The target is a putative phage metallopeptidase domain-containing protein from Candidatus Marsarchaeota group 2.

Target sequence: MLRKLIACLSLILVMTNSLDAPDVEALAKLIVDEGVVQHVDLNRVRFIRSFNARFRSYARIFGLSRPIREALKTNVCYVVEVNAELFDGLPSAEKIRVVIHELTHIPNGCNGSLRSHRSRSFRTNTHRKARVLAVKLEGSKLDDLNPA

Starting minibinder sequence: DENENQLFHFKLKSGKRVYIQINGKTGRFYIYLPGFDKEEVLKNKKKRKEYVEISKEAIRELGEKHNFSPELVEKMISKVEELQ

Modelled complex:
């Protein structure tokens, strides 16, 4: 229980402009579970949100090269970062479309490399897939995906 | 282990939006308030005082909503007050 664990630990306030993005991770899980982007192992992907970010897209993705993964002792191969100020206000269909786009950069094999926009994986039917998933998300209600 | 963070994203009674993340394994916690950049808060006494007051309000509302013990709430508030 969170209450019991915190009672046993010294608390530390950390000043930050970046947080975990479990809401974005939930969208990614929906996308993978519904077969829209089937090859992605979400255990190797992390999702963060940044505030006051300098990049001007809704999101971006980083691949972690093998030397980086070995030095940090991690099995994580990718980080998806959303721009909180731009992304958090989007309609659900647009959020899903953005996440599909970022996950499409991940090749089979999960080695930290990224596909370019010129690959066949970036086909034009992404918008329709996103709208279908947004309808499913509304049918399941966002409360089911945001337990707080 | 990395996923033991709990994120609370809510609106205060005042209408201000708040993000609070708590890692139950390490005891690290994070408070982000829109309009309060980390560097500005650390450098600017007026911004820091305002950040501290809103954060204390947020911790109390969070604790009330989720039944945090009074001891936990006071411990979190004390850590925020150390910024001053």
């Amino acid at each position: 229980m969170l209450r019991k664990l915190i009672a046993c630990l010294s608390l530390i306030l950390v000043m930050t402009n970046s947080l975990d993005a479990p809401d974005v991770e939930a969208l990614a899980k929906l996308i993978v579970d519904e077969g829209v982007v089937q090859h992605v192992d979400l255990n190797r992907v992390r999702f963060i949100r940044s505030f006051n970010a300098r990049f001007r897209s809704y999101a971006r993705i980083f691949g972690l090269s093998r030397p980086i993964r070995e030095a940090l002792k991690t099995n994580v191969c990718y980080v998806v970062e959303v721009n909180a100020e731009l992304f958090d206000g989007l309609p659900s269909a647009e959020k899903i479309r953005v996440v599909i786009h970022e996950l499409t950069h991940i090749p089979n094999g999960c080695n930290g490399s990224l596909r370019s926009h010129r690959s066949r994986s970036f086909r034009t039917n992404t918008h329709r897939k996103a709208r279908v998933l947004a309808v499913k998300l509304e049918g399941s209600k966002l409360d089911d995906l945001n337990p707080a | 282990d990395e996923n033991e963070n709990q994120l609370f994203h809510f609106k205060l009674k005042s209408g201000k939006r708040v993000y609070i993340q708590i890692n139950g394994k390490t005891g690290r916690f994070y408070i982000y308030l829109p309009g309060f950049d980390k560097e500005e808060v650390l450098k600017n006494k007026k911004k820091r005082k305002e950040y501290v007051e809103i954060s204390k309000e947020a911790i109390r509302e969070l604790g009330e909503k989720h039944n945090f013990s009074p001891e936990l709430v006071e411990k979190m508030i004390s850590k925020v007050e150390e910024l001053q």

All structures and binding effects described here are computational predictions, not experimental measurements.

The first variant carries K38F, a mutation predicted to be unfavorable for binding relative to the starting design. Lys38, in the binder's first helix, lies against Met15 and Thr16 of a target loop, and its backbone forms a hydrogen bond with target Asn17. Phenylalanine preserves these interactions and adds packing against Asn17, so the contacts do not explain the loss. The starting design remains the current lead.

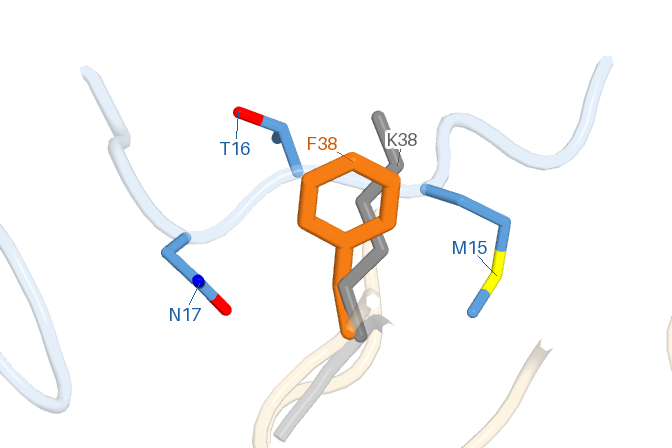
K38F, with the old side chain in gray, the new one in orange, and target Met15, Thr16 and Asn17 in blue. These views use one predicted model apiece and draw its polar contacts as dashes; some don't hold up in repeat predictions, and the text doesn't count them.

What Y30M produces is essentially unaltered predicted binding, and the mutation is not kept. Tyr30, on the binder's third strand, rests on target Val14, Thr16 and Leu19, and methionine reaches the same residues. Since a flexible thioether can stand in for the phenol, this patch appears to need neither the aromatic ring nor its hydroxyl.

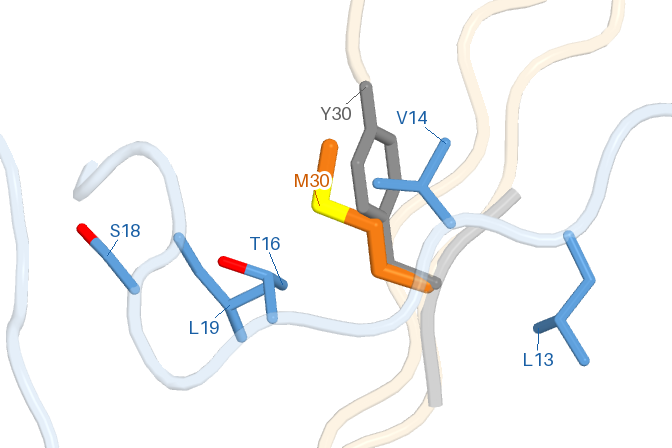
Y30M beside target Leu13, Val14, Thr16, Ser18 and Leu19.

When Q21Y is put into the binder, predicted affinity falls. Gln21, on the second strand, contacts target Leu19 and Asp20 and hydrogen-bonds to the backbone of Asp20. Tyrosine retains only the Leu19 contact. Elsewhere, binder Tyr19 loses target Leu19, and binder Phe68 loses target Leu2. The slender amide probably satisfies the target backbone in a way that a bulky ring cannot, and glutamine stays.

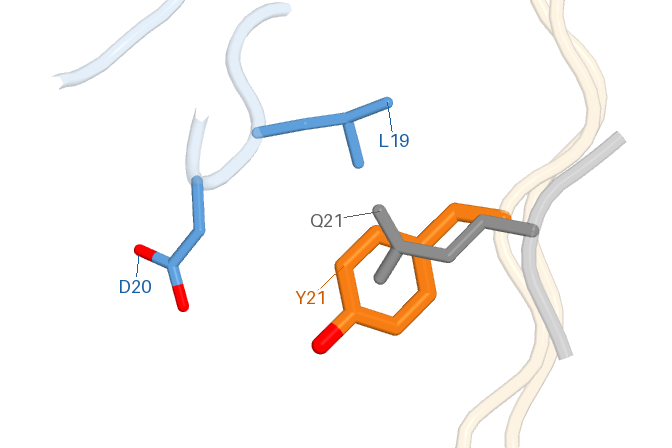
Q21Y with target Leu19 and Asp20.

In the calculations, L7H weakens binding greatly and is discarded. Leu7, on the binder's first strand, sits against Pro22 in a target helix, a pairing of nonpolar surfaces. The histidine variant cannot be placed reliably on the target, so its contacts are unknown. A plausible inference is that the polar imidazole is a poor partner for the hydrocarbon face of proline.

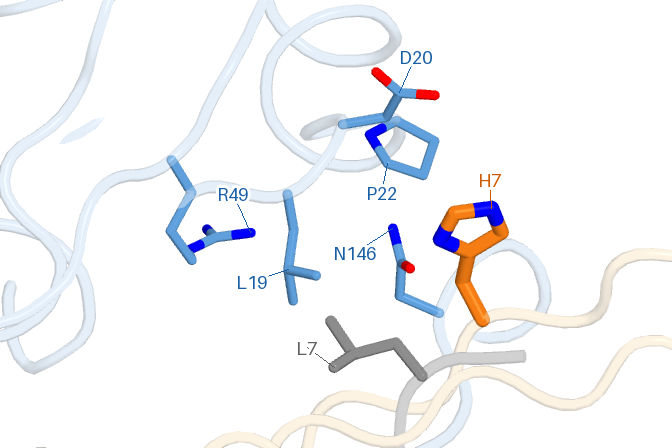
L7H among target Leu19, Asp20, Pro22, Arg49 and Asn146.

The joint effect of E2I, N67L, F68W and L83E is a large reduction in predicted target engagement, and none is retained. In the current lead, loop residues Glu2 and Asn67 only graze target Arg46 and Arg3, respectively, while Phe68 meets target Leu2. Leu83, in the binder's third helix, lies against target Leu13 and Met15. No dependable complex emerges for the variant. A carboxylate beside those hydrophobic residues is a reasonable suspect, but its effect cannot be separated from the other mutations.

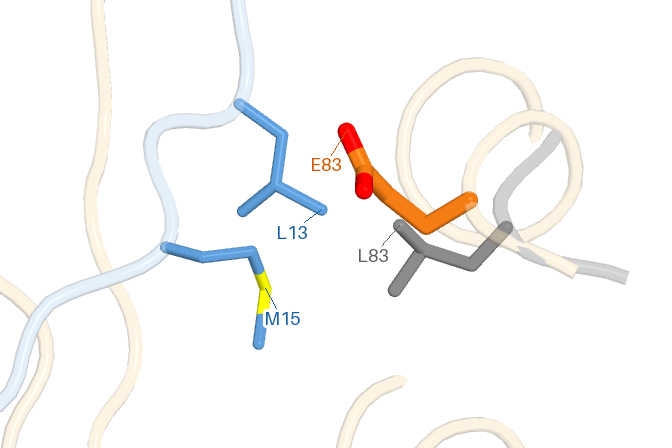
L83E near target Leu13 and Met15, with the variant superimposed on the earlier design's pose.

The binder is next modified through K38H, and its computed affinity falls. Histidine keeps the lysine's contacts with target Met15, Thr16 and Asn17 and adds a hydrogen bond to the Thr16 backbone. Binder Leu42 also reaches target Met15, and binder Lys75 bonds to the backbone of target Ala7, while binder Phe68 parts from target Leu2. These changes offer no clear cause, and they show that added contacts need not improve a design. The current lead is unchanged.

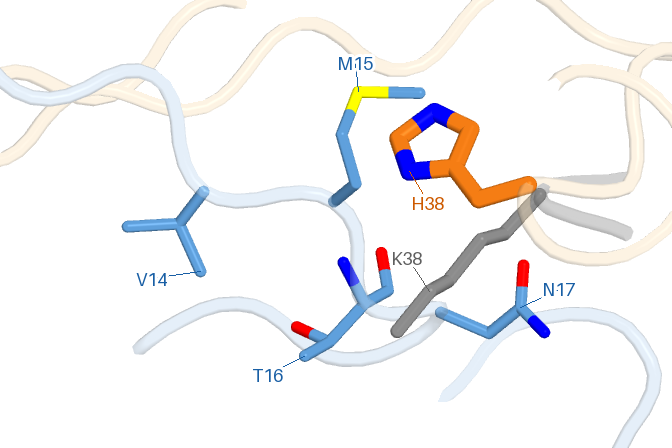
K38H alongside target Val14, Met15, Thr16 and Asn17.

K25S is predicted to be favorable for binding, and this variant becomes the current lead. Position 25 lies in a binder loop at the edge of the interface, where lysine and serine alike merely brush target Leu9. The contacts do not account for the gain. Serine may suit the loop's conformation, or removing a positive charge may help, but both ideas are conjecture.

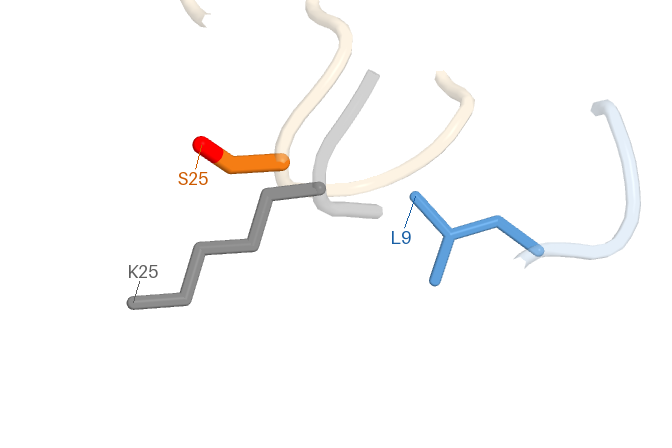
K25S next to target Leu9.

What N5A produces in the model is far weaker binding, so asparagine is retained. Asn5, on the binder's first strand, hydrogen-bonds to target Asp20, and the methyl side chain of alanine has no such ability. The variant yields no trustworthy bound arrangement. The size of the loss suggests that this polar interaction helps locate the binder's sheet on the target.

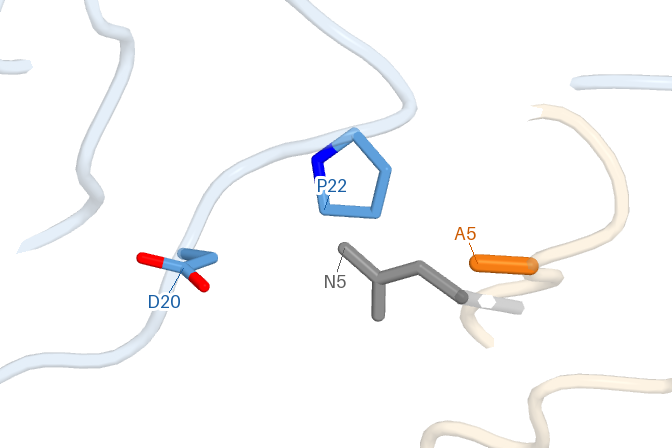
N5A with target Asp20 and Pro22.

When H9M, Y32V, F36M and K38F enter the binder together, predicted affinity rises, and all four join K25S in the current lead. On the first strand, His9 only skims target Asp88 and Asn146, whereas Met9 settles against target Asp23. On the third, Val32 gives up the tyrosine's hydrogen bond to target Asn52 but keeps target Phe51 and gains target Leu19. Nearby, binder Pro34 now meets Phe51 as well. Loop residue 36 remains peripheral, and Phe38 again adds packing against target Asn17.

A closer nonpolar fit around target Leu19 and Phe51 may contribute, although no single mutation can be credited. K38F alone is unfavorable in the starting design, so either its companions outweigh it or its effect depends on context.

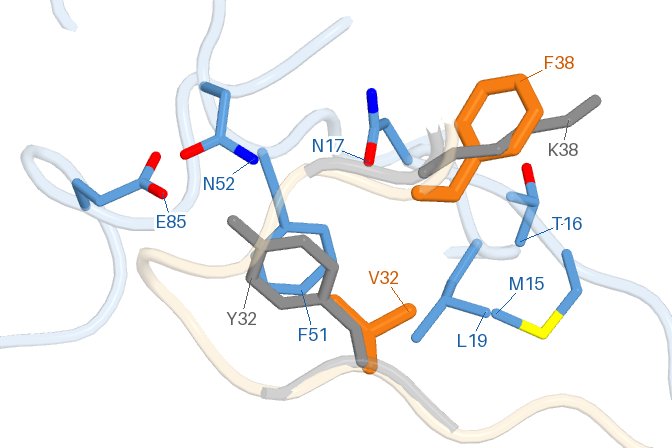
Y32V and K38F with target residues including Met15, Asn17, Leu19, Phe51 and Asn52.

The calculations predict that Y51G weakens binding severely, and it is rejected. Tyr51 extends from the binder's second helix to target Met15, which binder Phe38, Val41 and Leu83 also touch. The variant has no reliably modelled position on the target. Glycine removes the whole side chain and is a poor helix former, so the loss could reflect a less enclosed Met15, a less stable binder, or both.

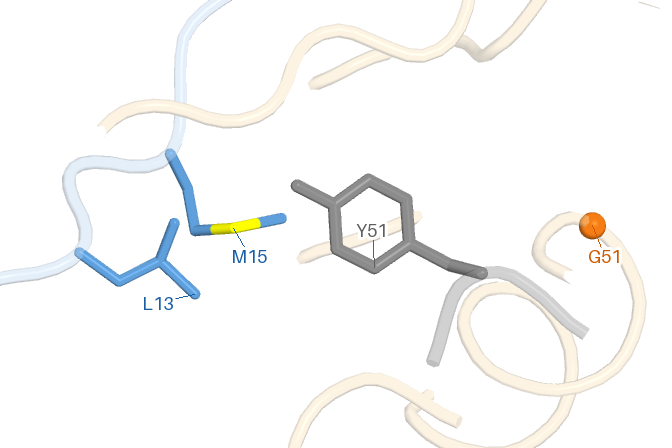
Y51G near target Leu13 and Met15, with the variant overlaid on the earlier design's pose.

With H66Q, predicted target engagement is comparable to that of the current lead. Neither histidine nor glutamine makes a persistent target contact from this position in the second helix, which fits the neutral result. Binder Asn5 gains packing against target Asp20 without evident benefit, and the mutation is not adopted.

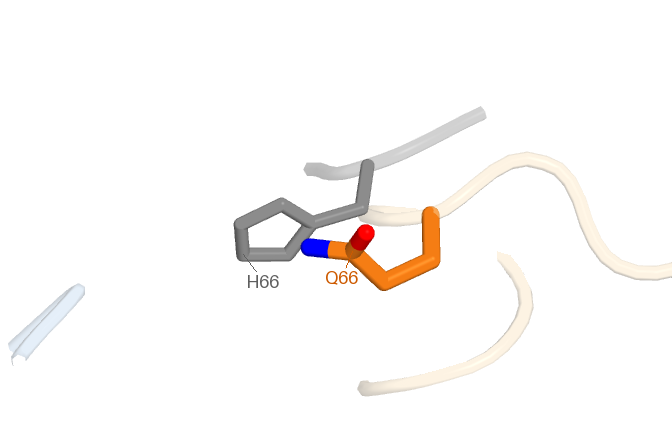
H66Q in the binder, with no target residue close enough to be drawn.

The binder is then modified through R28W, Y30A, F38S and L83M, and its expected affinity holds steady. On the third strand, Trp28 keeps the arginine's contact with target Val14 and adds target Ile12, while Ala30 largely withdraws from target Val14, Thr16 and Leu19. Ser38 trades packing against target Asn17 for an additional hydrogen bond to it. Met83 covers target Leu13 and Met15 as leucine does. Gains and losses may cancel, or each may be small, and none of the mutations is carried forward.

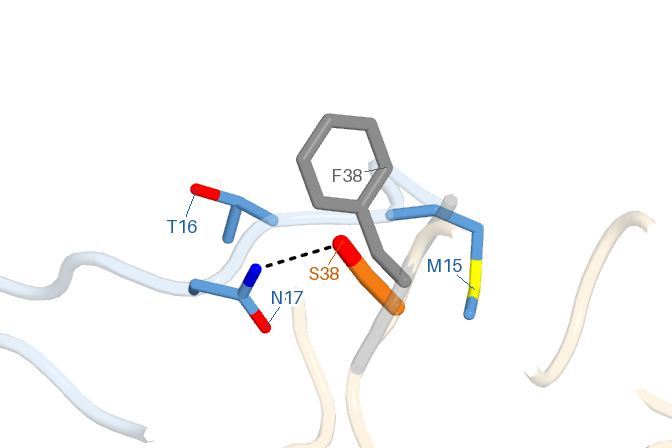
F38S beside target Met15, Thr16 and Asn17.

The combination of L7G, R28E, L42N and L72M is predicted to be strongly unfavorable and is set aside. Binder Gly7 no longer holds target Pro22, and binder Tyr19 loses target Leu19. Glu28 touches target Ile12 as well as Val14, Asn42 gives up a marginal approach to target Met15, and position 72 in the third helix shifts from target Leu11 to Ile6. Given the result with L7H, losing Leu7 is a likely contributor, although this variant does not isolate it.

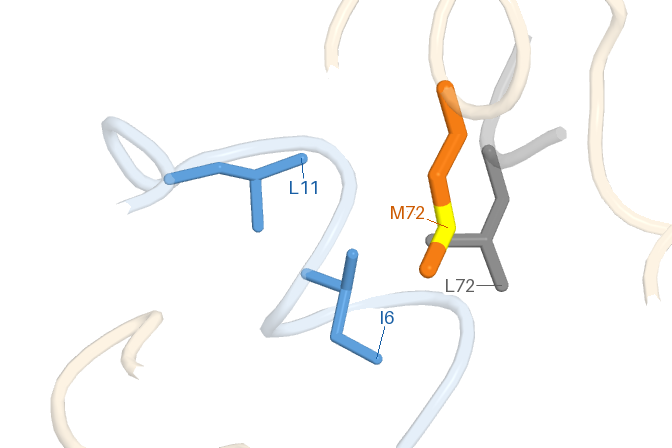
L72M with target Ile6 and Leu11.

What Y30N yields is much the same predicted binding, and the current lead keeps its tyrosine. Asparagine still contacts target Thr16 and Leu19, but exchanges packing against target Val14 for a hydrogen bond to its backbone. Together with Y30M, this suggests a permissive position, where polar and nonpolar side chains can each find something to engage.

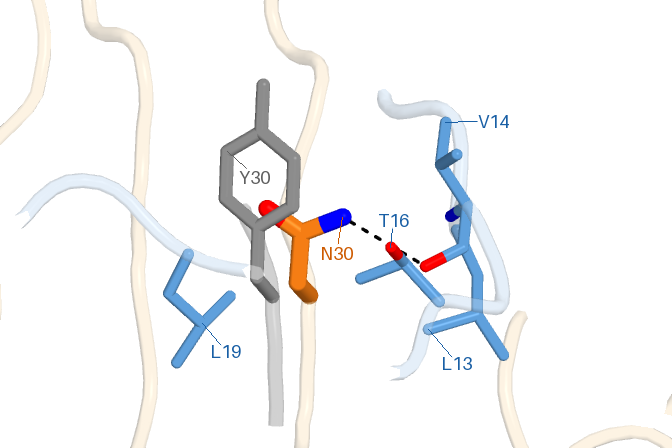
Y30N among target Leu13, Val14, Thr16 and Leu19.

When F38Y is introduced, modelled affinity holds. Tyrosine lies against target Met15, Thr16 and Asn17 just as phenylalanine does, and the hydrogen bond from the binder backbone to Asn17 persists. The added hydroxyl finds no new target partner and appears to be simply tolerated, so Phe38 stays.

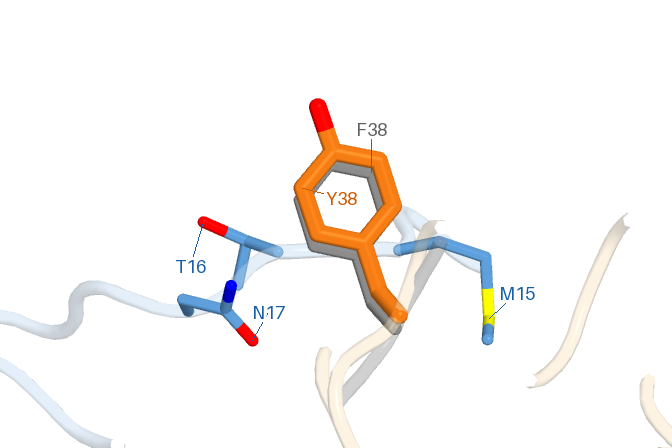
F38Y next to target Met15, Thr16 and Asn17.

In the calculations, Q6W, G27L, V32G and D37K together weaken binding, leaving the current lead in place. Trp6 reaches target Pro147, Leu27 adds target Cys8 while preserving the backbone hydrogen bond to target Ile12, and binder Ser69 meets target Ile6. However, Gly32 scarcely reaches target Leu19 and Phe51, and binder Gln21 loses Leu19. In a binder loop, Lys37 replaces the aspartate's hydrogen bond to target Asn17 with packing against target Asn52. The new contacts apparently fail to offset the losses, though individual contributions are unresolved.

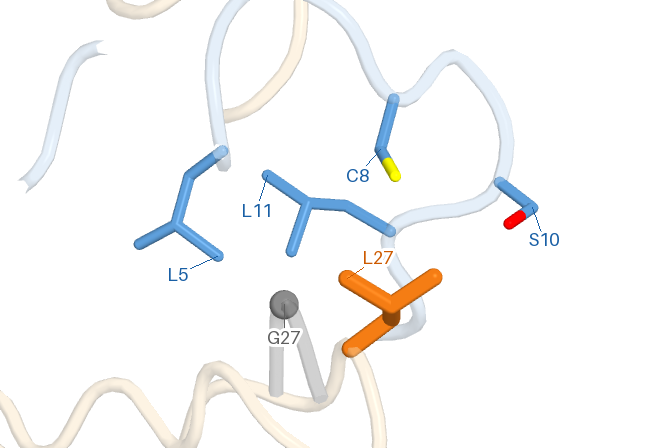
G27L with target Leu5, Cys8, Ser10 and Leu11.

K79N has no appreciable effect on predicted binding and is not kept. Lys79, in the binder's third helix, leans on target Leu11. Asparagine instead hydrogen-bonds to the backbone of target Leu11 and Leu13 and contacts Ile12 and Leu13, while binder Gln21 loses its packing against target Leu19. Interfacial hydrogen bonds replace bonds to water, which may explain why the new ones bring no net advantage.

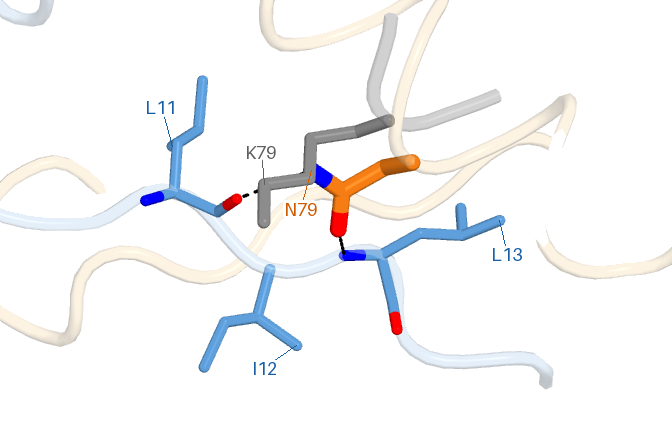
K79N alongside target Leu11, Ile12 and Leu13.

The best design overall carries H9M, K25S, Y32V, F36M and K38F. It is predicted to bind far better than the starting design, and its interface is modelled with confidence.

Final sequence: DENENQLFMFKLKSGKRVYIQINGSTGRFYIVLPGMDFEEVLKNKKKRKEYVEISKEAIRELGEKHNFSPELVEKMISKVEELQ

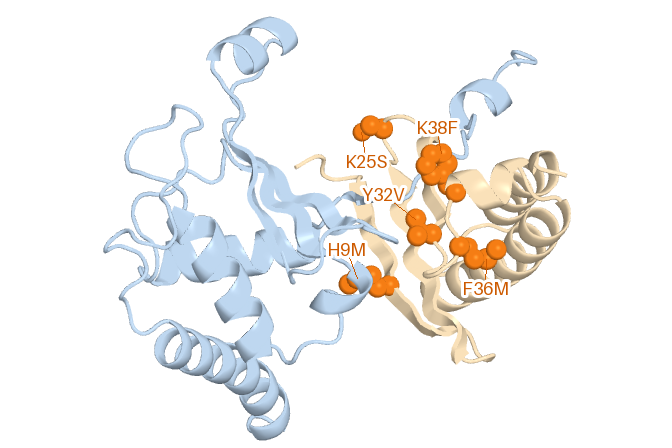
The whole final complex, with the target in pale blue, the binder in pale orange, and side chains that differ from the start as orange spheres.

The predictions favor a binder that grips the target loop from Leu11 to Asn17 by both backbone and side chains. Binder Gly27 and Phe29 pair with the target backbone at Ile12, and Phe29 also at Val14. Binder Phe29, Leu72, Met76 and Lys79 cover target Leu11, while binder Phe38, Val41, Tyr51 and Leu83 gather around target Met15. Farther along, the models favor leucine at binder position 7 against target Pro22, and amides at positions 5 and 21 to hydrogen-bond with target Asp20. Binder Tyr19 and Val32 cover target Leu19 and Phe51, with Tyr19 also bonding to target Asp88 and binder Asp37 to target Asn17. Serine at binder position 25 helps on its own, whereas Met9, Val32, Met36 and Phe38 are supported only as a set.

The predictions argue against trimming binder Asn5 or Tyr51, replacing Leu7 with histidine, or putting a bulky ring at position 21. Glycine at position 7 or 32 and a negative charge at 83 are also suspect, though they appear only in combinations. Positions 30, 66 and 79 tolerate the single mutations tested, and position 38 is best judged in the context of the surrounding design.